Engineer: This site spans helices and a loop, with acidic, basic and greasy side chains close together. A binder has to cover the nonpolar parts without stranding charges away from water. The target is a helix-turn-helix DNA binding domain protein from Caudoviricetes, and the binder is a nanobody.

Target sequence: MEDQRVFIMPRRAEGPAGLTTALRQAMDDKEVGVWRLKAACGVSHQTLANLAKGVGGVELKKAERIAAALGVPVGSLFVHKDGAELVGS

Starting nanobody: QVQLVESGGGLVQAEGSLRLSCLVSGDIFDYYVMGWYRQAPGKQREFVARIGAFGKLTYADSVRGRFTISKDNSKKTLYLQMGSLQPEDTAVYYCRLLDYGNYWGQGTQVTVSS

Here is the predicted structure of the unmutated complex.
Amino acid sequence: MEDQRVFIMPRRAEGPAGLTTALRQAMDDKEVGVWRLKAACGVSHQTLANLAKGVGGVELKKAERIAAALGVPVGSLFVHKDGAELVGS
Amino acid sequence: QVQLVESGGGLVQAEGSLRLSCLVSGDIFDYYVMGWYRQAPGKQREFVARIGAFGKLTYADSVRGRFTISKDNSKKTLYLQMGSLQPEDTAVYYCRLLDYGNYWGQGTQVTVSS
């Protein structure tokens, strides 16, 4: 029923200009933009852009695909809505 | 599909300035990794400048301090502001979308006379 409800939020991080997301930092570090990430993980470019800005959330399966595309653990990029760590992170 | 169209090239005297533009067609411009490359006659195409998905700037040593890469999301345009131009900067300048590795513009000629 609601097992695909959005539960997973972008992990916050400290950046040079203040708060940002771990996703944004990983994308910058690996020089991977929204277009390449969309091609690799199948998540829409709008969703990816929003997540990188810290807006909204994503279901766990999509979070796992994003992390796999960047070659990092899913917990390094995302947390539960309440801030709890992801299982297996 | 994404298309890249460069403009703003031309003939300029040494120490002059030019601003190159690269218009990006497509659904979204934000968060692309984009850059400028150039190719002088008889030389391999070389990196000039890159702007990361979230604004990180990288320059070739030969242009650092003289060139500035930027973008305007509302105009879907990537820019290269070139200052203190020298004859050695003469080349065809190409816009590139690095996110999608085979997208290049057609190039714009920059010629710097002494």

Analyst: Every structure and binding outcome here is a prediction, with no measured affinity behind it. Numbering runs sequentially along each chain, not by an antibody scheme. Each round makes one swap in the baseline, the best nanobody so far. The starting design has no reliably modelled placement on the target.

Engineer: What does Y31S do in CDR1?

Analyst: It ranks lower. Serine keeps a hydroxyl but gives up the aromatic ring. Neither version docks convincingly, so I can't point to a lost contact.

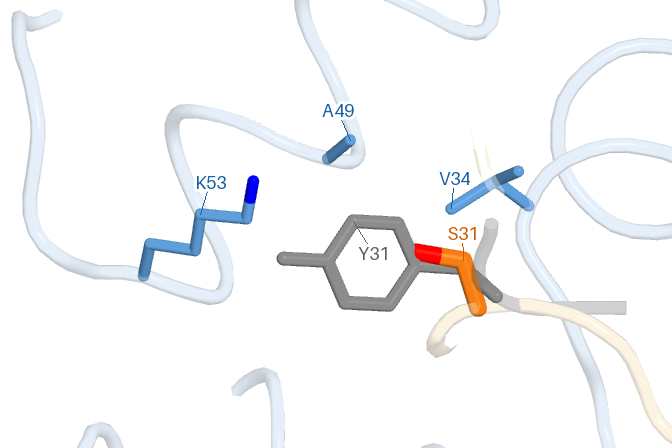
Y31S near target V34, A49 and K53, with the old side chain gray, the new one orange and target residues blue. These views use one predicted model apiece and draw its polar contacts as dashes; the description keeps to bonds found in a majority of the models.

Engineer: And A53E, in CDR2?

Analyst: Predicted affinity decreases. A methyl group becomes a longer, negatively charged side chain, but with the placement still uncertain, the cause is open.

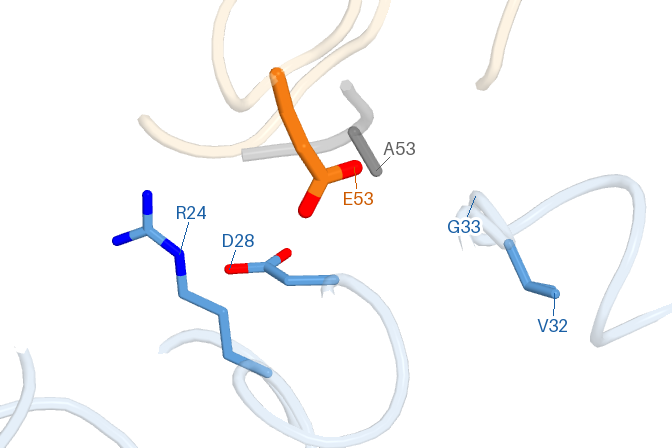
A53E with target R24, D28, V32 and G33.

Engineer: Next door, what about F54L?

Analyst: That is inferior by the score. Leucine stays hydrophobic but lacks the flat ring, and there is no dependable interface to show whether that matters.

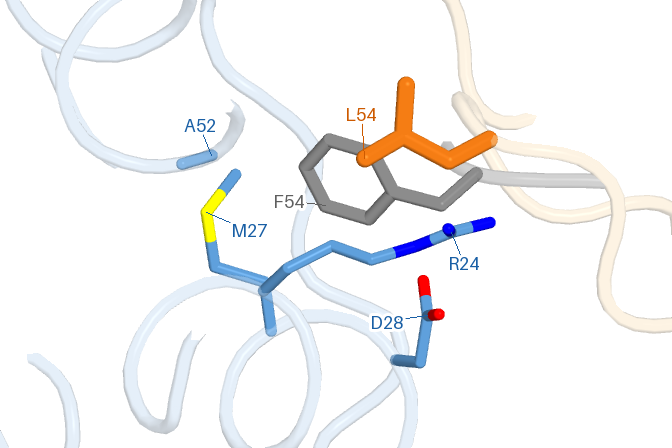
F54L with target R24, M27, D28 and A52.

Engineer: How does Y31Q fare?

Analyst: It is predicted to diminish binding. Both polar, nonaromatic replacements trail tyrosine, which hints that the ring is useful, though no trustworthy contacts back that up.

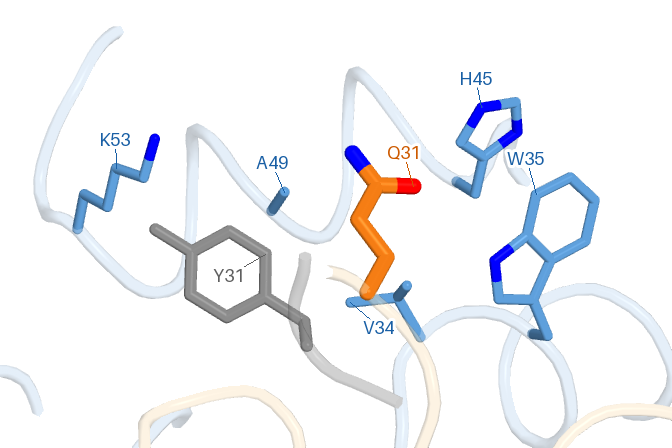
Y31Q with target V34, W35, H45, A49 and K53.

Engineer: What happens with D99A in CDR3?

Analyst: The design ranks lower. Alanine removes a negative charge and its hydrogen-bond acceptors, and the complex remains unresolved.

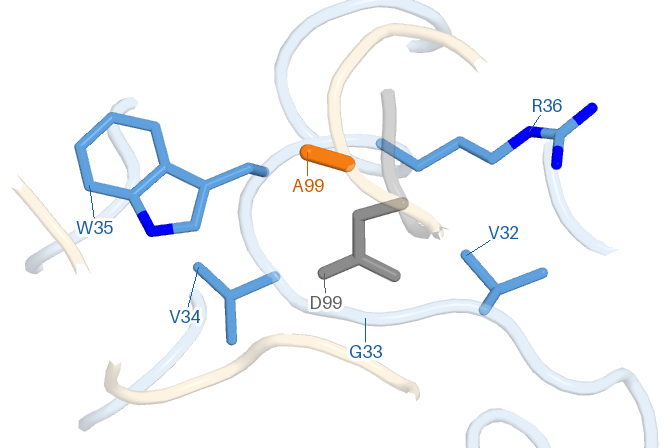
D99A with target V32, G33, V34, W35 and R36.

Engineer: And A53H?

Analyst: Predicted affinity decreases. Histidine and glutamate are both larger and more polar than alanine, so the position may prefer something small. Without a credible model, that is only a guess.

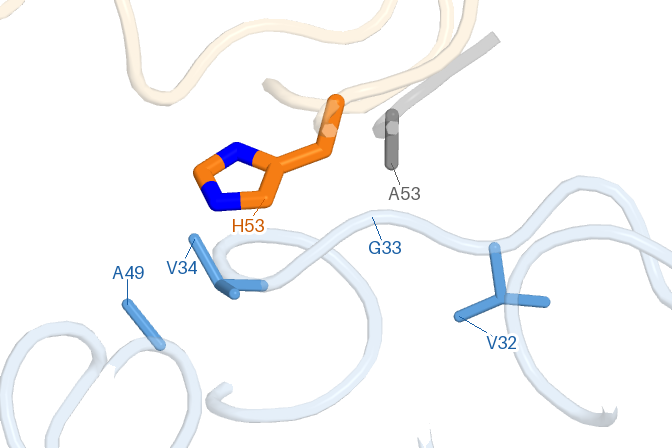
A53H with target V32, G33, V34 and A49.

Engineer: What about T58R in CDR2?

Analyst: It is predicted to boost binding greatly, and it becomes the baseline. With threonine, the nanobody has no settled position. Now it has one, in which R58 lies against target E31, forms a salt bridge with it and hydrogen-bonds to the backbone of target D28. Arginine's reach and positive charge probably let it anchor this acidic stretch as threonine cannot.

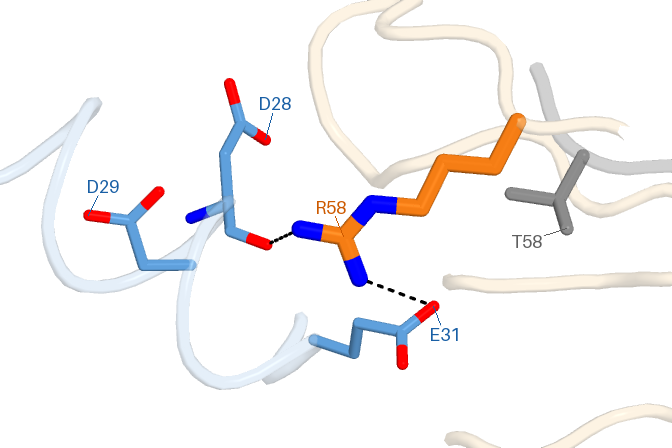
T58R with target D28, D29 and E31.

Engineer: With R58 in place, what does F54I do?

Analyst: It ranks far lower. In the baseline, F54 rests against target R24, M27 and A52, a helical patch where arginine's hydrocarbon stem can add to the nonpolar surface. With isoleucine, the docking becomes unreliable. A smaller, branched side chain may cover too little of that patch.

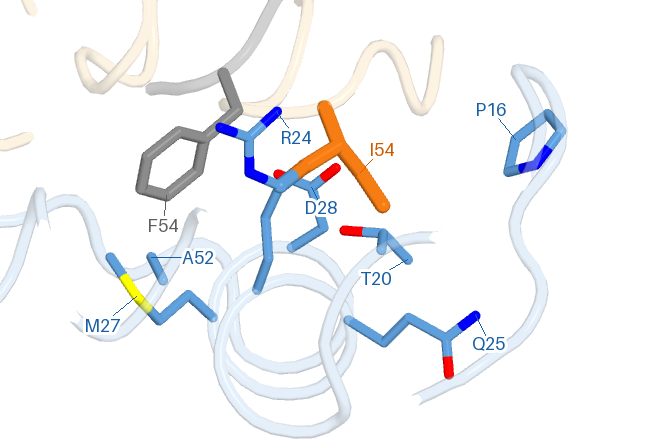
F54I with target P16, T20, R24, Q25, M27, D28 and A52.

Engineer: And F54Y?

Analyst: Predicted affinity decreases sharply. The ring that meets target R24, M27 and A52 is retained, yet the placement no longer holds. Perhaps the added hydroxyl lands where it has neither room nor a partner, so aromaticity alone seems insufficient.

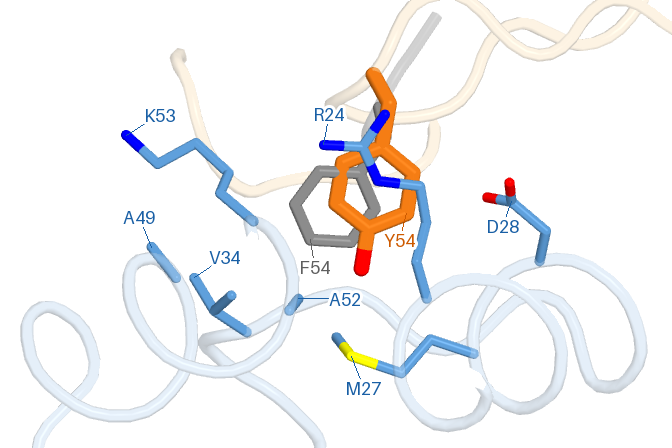
F54Y laid onto the earlier design's pose, with target R24, M27, D28, V34, A49, A52 and K53.

Engineer: Back in CDR1, how about Y31F?

Analyst: It is far inferior by the score. Binder Y31 nestles against target V34 and A49, makes a backbone-to-backbone hydrogen bond with V34, and hydrogen-bonds to target K53. Phenylalanine lacks only the hydroxyl, yet leaves no well-defined complex. With the serine and glutamine results, that suggests the site wants both the ring and its polar tip.

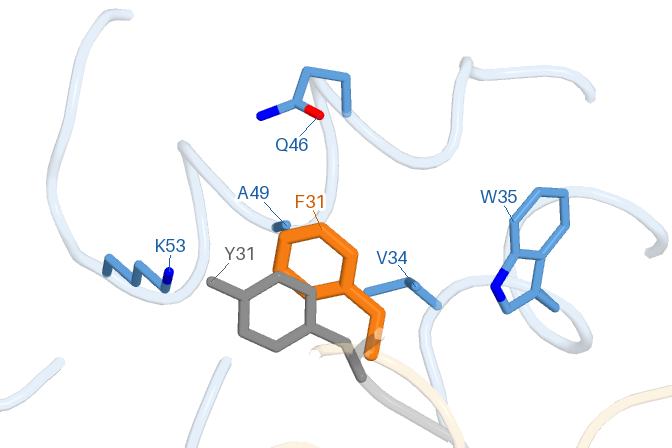
Y31F with target V34, W35, Q46, A49 and K53.

Engineer: What does L98Y do in CDR3?

Analyst: It is predicted to diminish binding severely. L98 only grazes target R36, and the tyrosine variant has no dependable placement. So faint a contact doesn't explain the drop, though the larger ring might disturb the loop's shape.

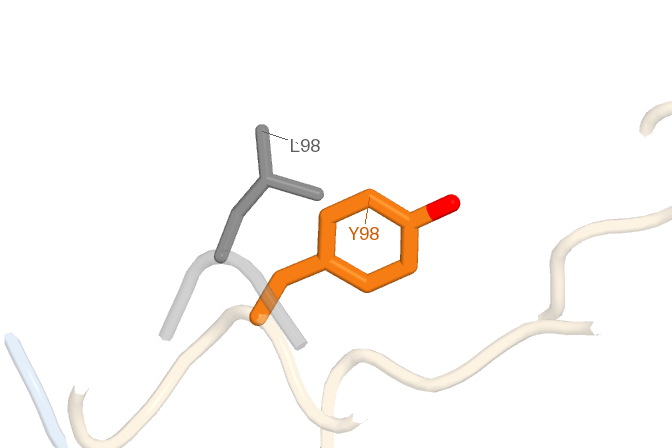
Close-up of L98Y, with no target residue near enough to be drawn.

Engineer: What about F54L on this baseline?

Analyst: It ranks far lower. The phenylalanine's fit against target R24, M27 and A52 gives way to an uncertain complex. Leucine trails in both backgrounds, which, like the isoleucine result, suggests that hydrophobicity needs a broad, flat shape here.

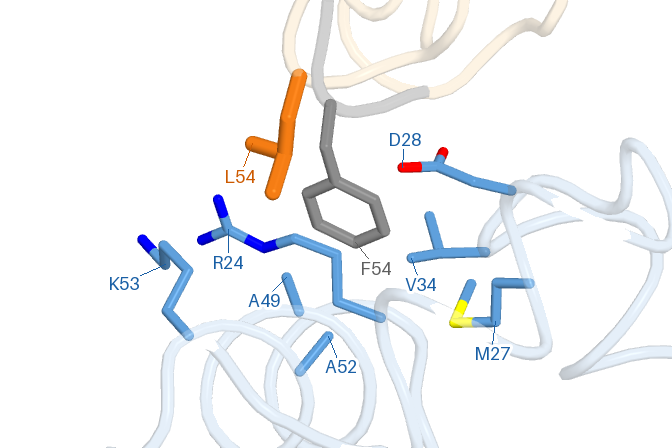
F54L laid onto the earlier design's pose, with target R24, M27, D28, V34, A49, A52 and K53.

Engineer: And D30Y, in CDR1?

Analyst: Predicted affinity is essentially unchanged, so the baseline stays. Binder D30 brushes target V34, while tyrosine brushes V34 and W35. The position seems too peripheral for either the charge or the ring to count for much.

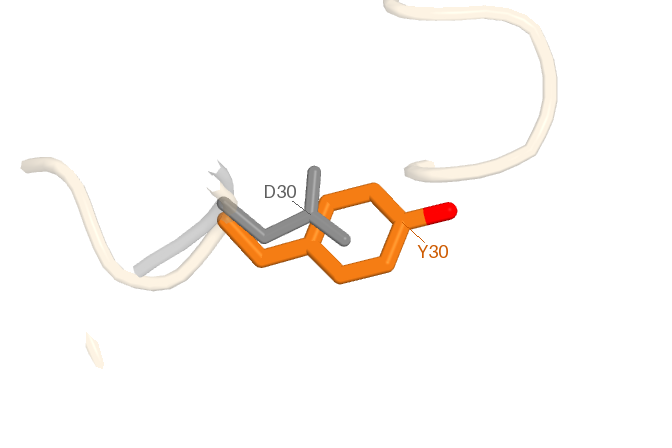
Close-up of D30Y, with no target residue near enough to be drawn.

Engineer: How does K56Q do in CDR2?

Analyst: Predicted affinity decreases steeply. Binder K56 runs alongside target D28 and forms a salt bridge with target D29. Glutamine can hydrogen-bond but has no charge, and the model loses its firm placement. This acidic pair likely needs a positive partner.

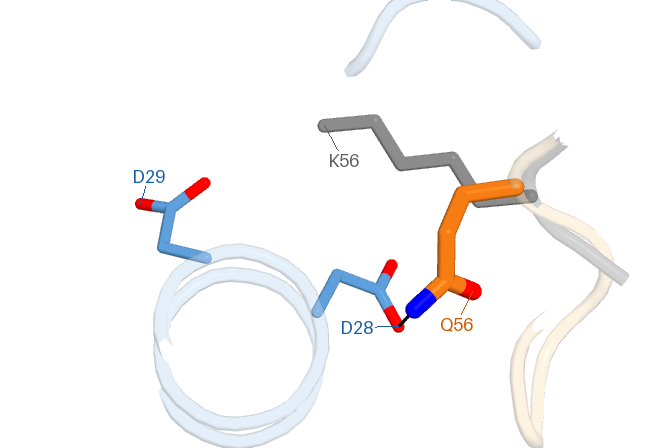
K56Q with target D28 and D29.

Engineer: What happens with F54W?

Analyst: It is far superior by the score and is carried forward alongside R58. Tryptophan keeps phenylalanine's contacts with target R24, M27 and A52 and extends to D28, A49 and K53. The backbones of binder W54, G55 and K56 all gain hydrogen bonds to target D28, and binder Y31 now also leans on target K53. I infer that the fused rings fill the space between the helices and seat CDR2 more snugly. Leucine and isoleucine offer less surface, and tyrosine adds a polar tip without broadening the ring.

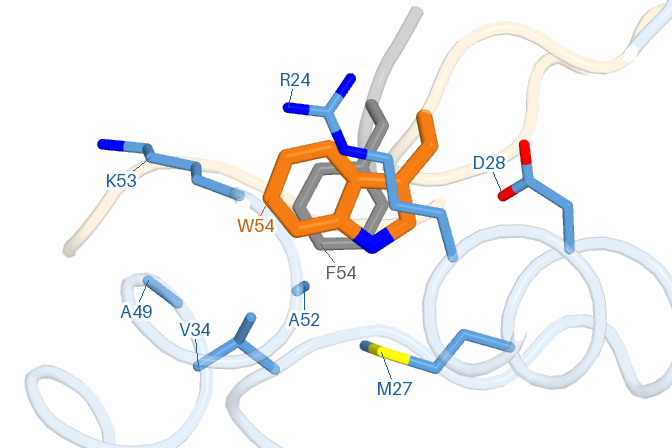
F54W with target R24, M27, D28, V34, A49, A52 and K53.

Engineer: From there, what about D99S?

Analyst: It ranks far lower. Binder D99 sits against target G33 and W35 and hydrogen-bonds to the backbone of G33, W35 and R36. With serine, no clear binding mode remains. A carboxylate can accept bonds from several backbone NH groups where a helix begins. Serine is shorter and neutral, and alanine's side chain accepts none, which could account for both results.

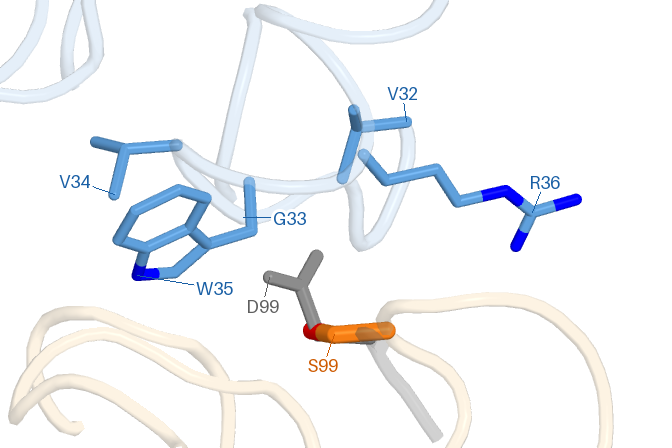
D99S with target V32, G33, V34, W35 and R36.

Engineer: And V33P, in CDR1?

Analyst: Predicted affinity increases, and the swap joins the baseline. Binder V33 touches target E31 and V32, whereas proline touches only V32. Elsewhere, binder F29 gains contact with target Q46, and binder D99 adds a hydrogen bond to the backbone of target V34. Proline restricts the backbone, so the benefit may come from shaping CDR1 and settling nearby residues.

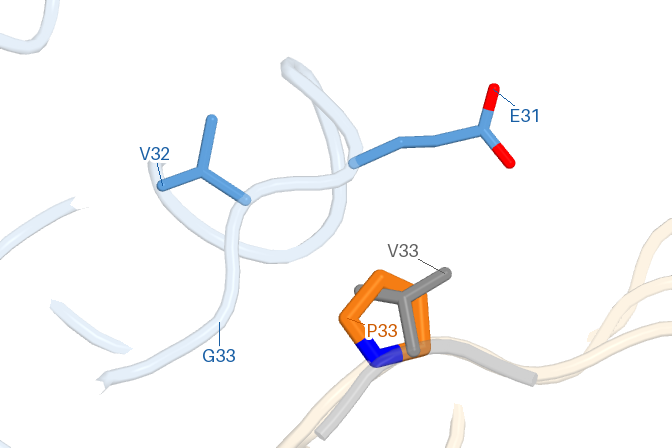
V33P with target E31, V32 and G33.

Engineer: Which design is best overall?

Analyst: The one combining T58R, F54W and V33P. It ranks far higher than the start and has a confidently predicted interface.

Final nanobody: QVQLVESGGGLVQAEGSLRLSCLVSGDIFDYYPMGWYRQAPGKQREFVARIGAWGKLRYADSVRGRFTISKDNSKKTLYLQMGSLQPEDTAVYYCRLLDYGNYWGQGTQVTVSS

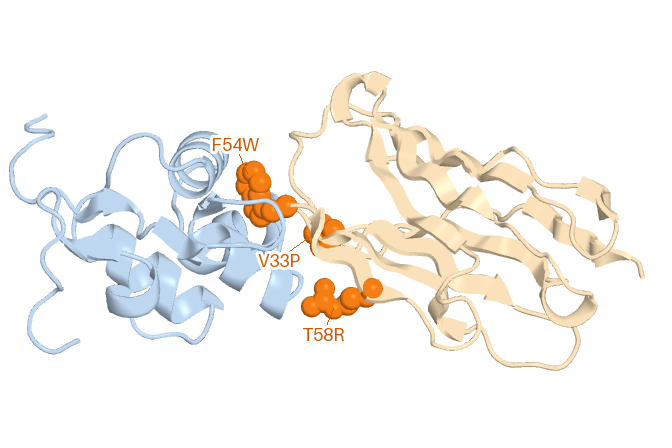
The whole final complex, with the target pale blue, the binder pale orange and the side chains that differ from the start as orange spheres.

Engineer: So what does this target want from a binder?

Analyst: The predictions favor positive charge facing target D28, D29 and E31, supplied by binder K56 and R58. Binder R50 also pairs with E31, though no swap tests it. They favor a broad aromatic, W54, against the helical patch around target R24, M27, A49 and A52, with the CDR2 backbone bonding to target D28.

They also favor tyrosine at binder 31, its ring against target V34 and A49 and its hydroxyl available to K53, and aspartate at binder 99 to meet the target backbone from G33 to R36. Proline suits binder 33. Binder I28, F29 and Y100 gather around target W35, but their individual importance is untested.

The predictions argue against neutralizing binder K56 or D99, stripping Y31 of its ring or hydroxyl, and putting leucine, isoleucine or tyrosine at 54. Tyrosine at 98 is also disfavored, as are glutamate and histidine at 53, though those two are judged only in an uncertain complex. Extra aromatic surface at the rim, as at binder 30, brings no predicted gain.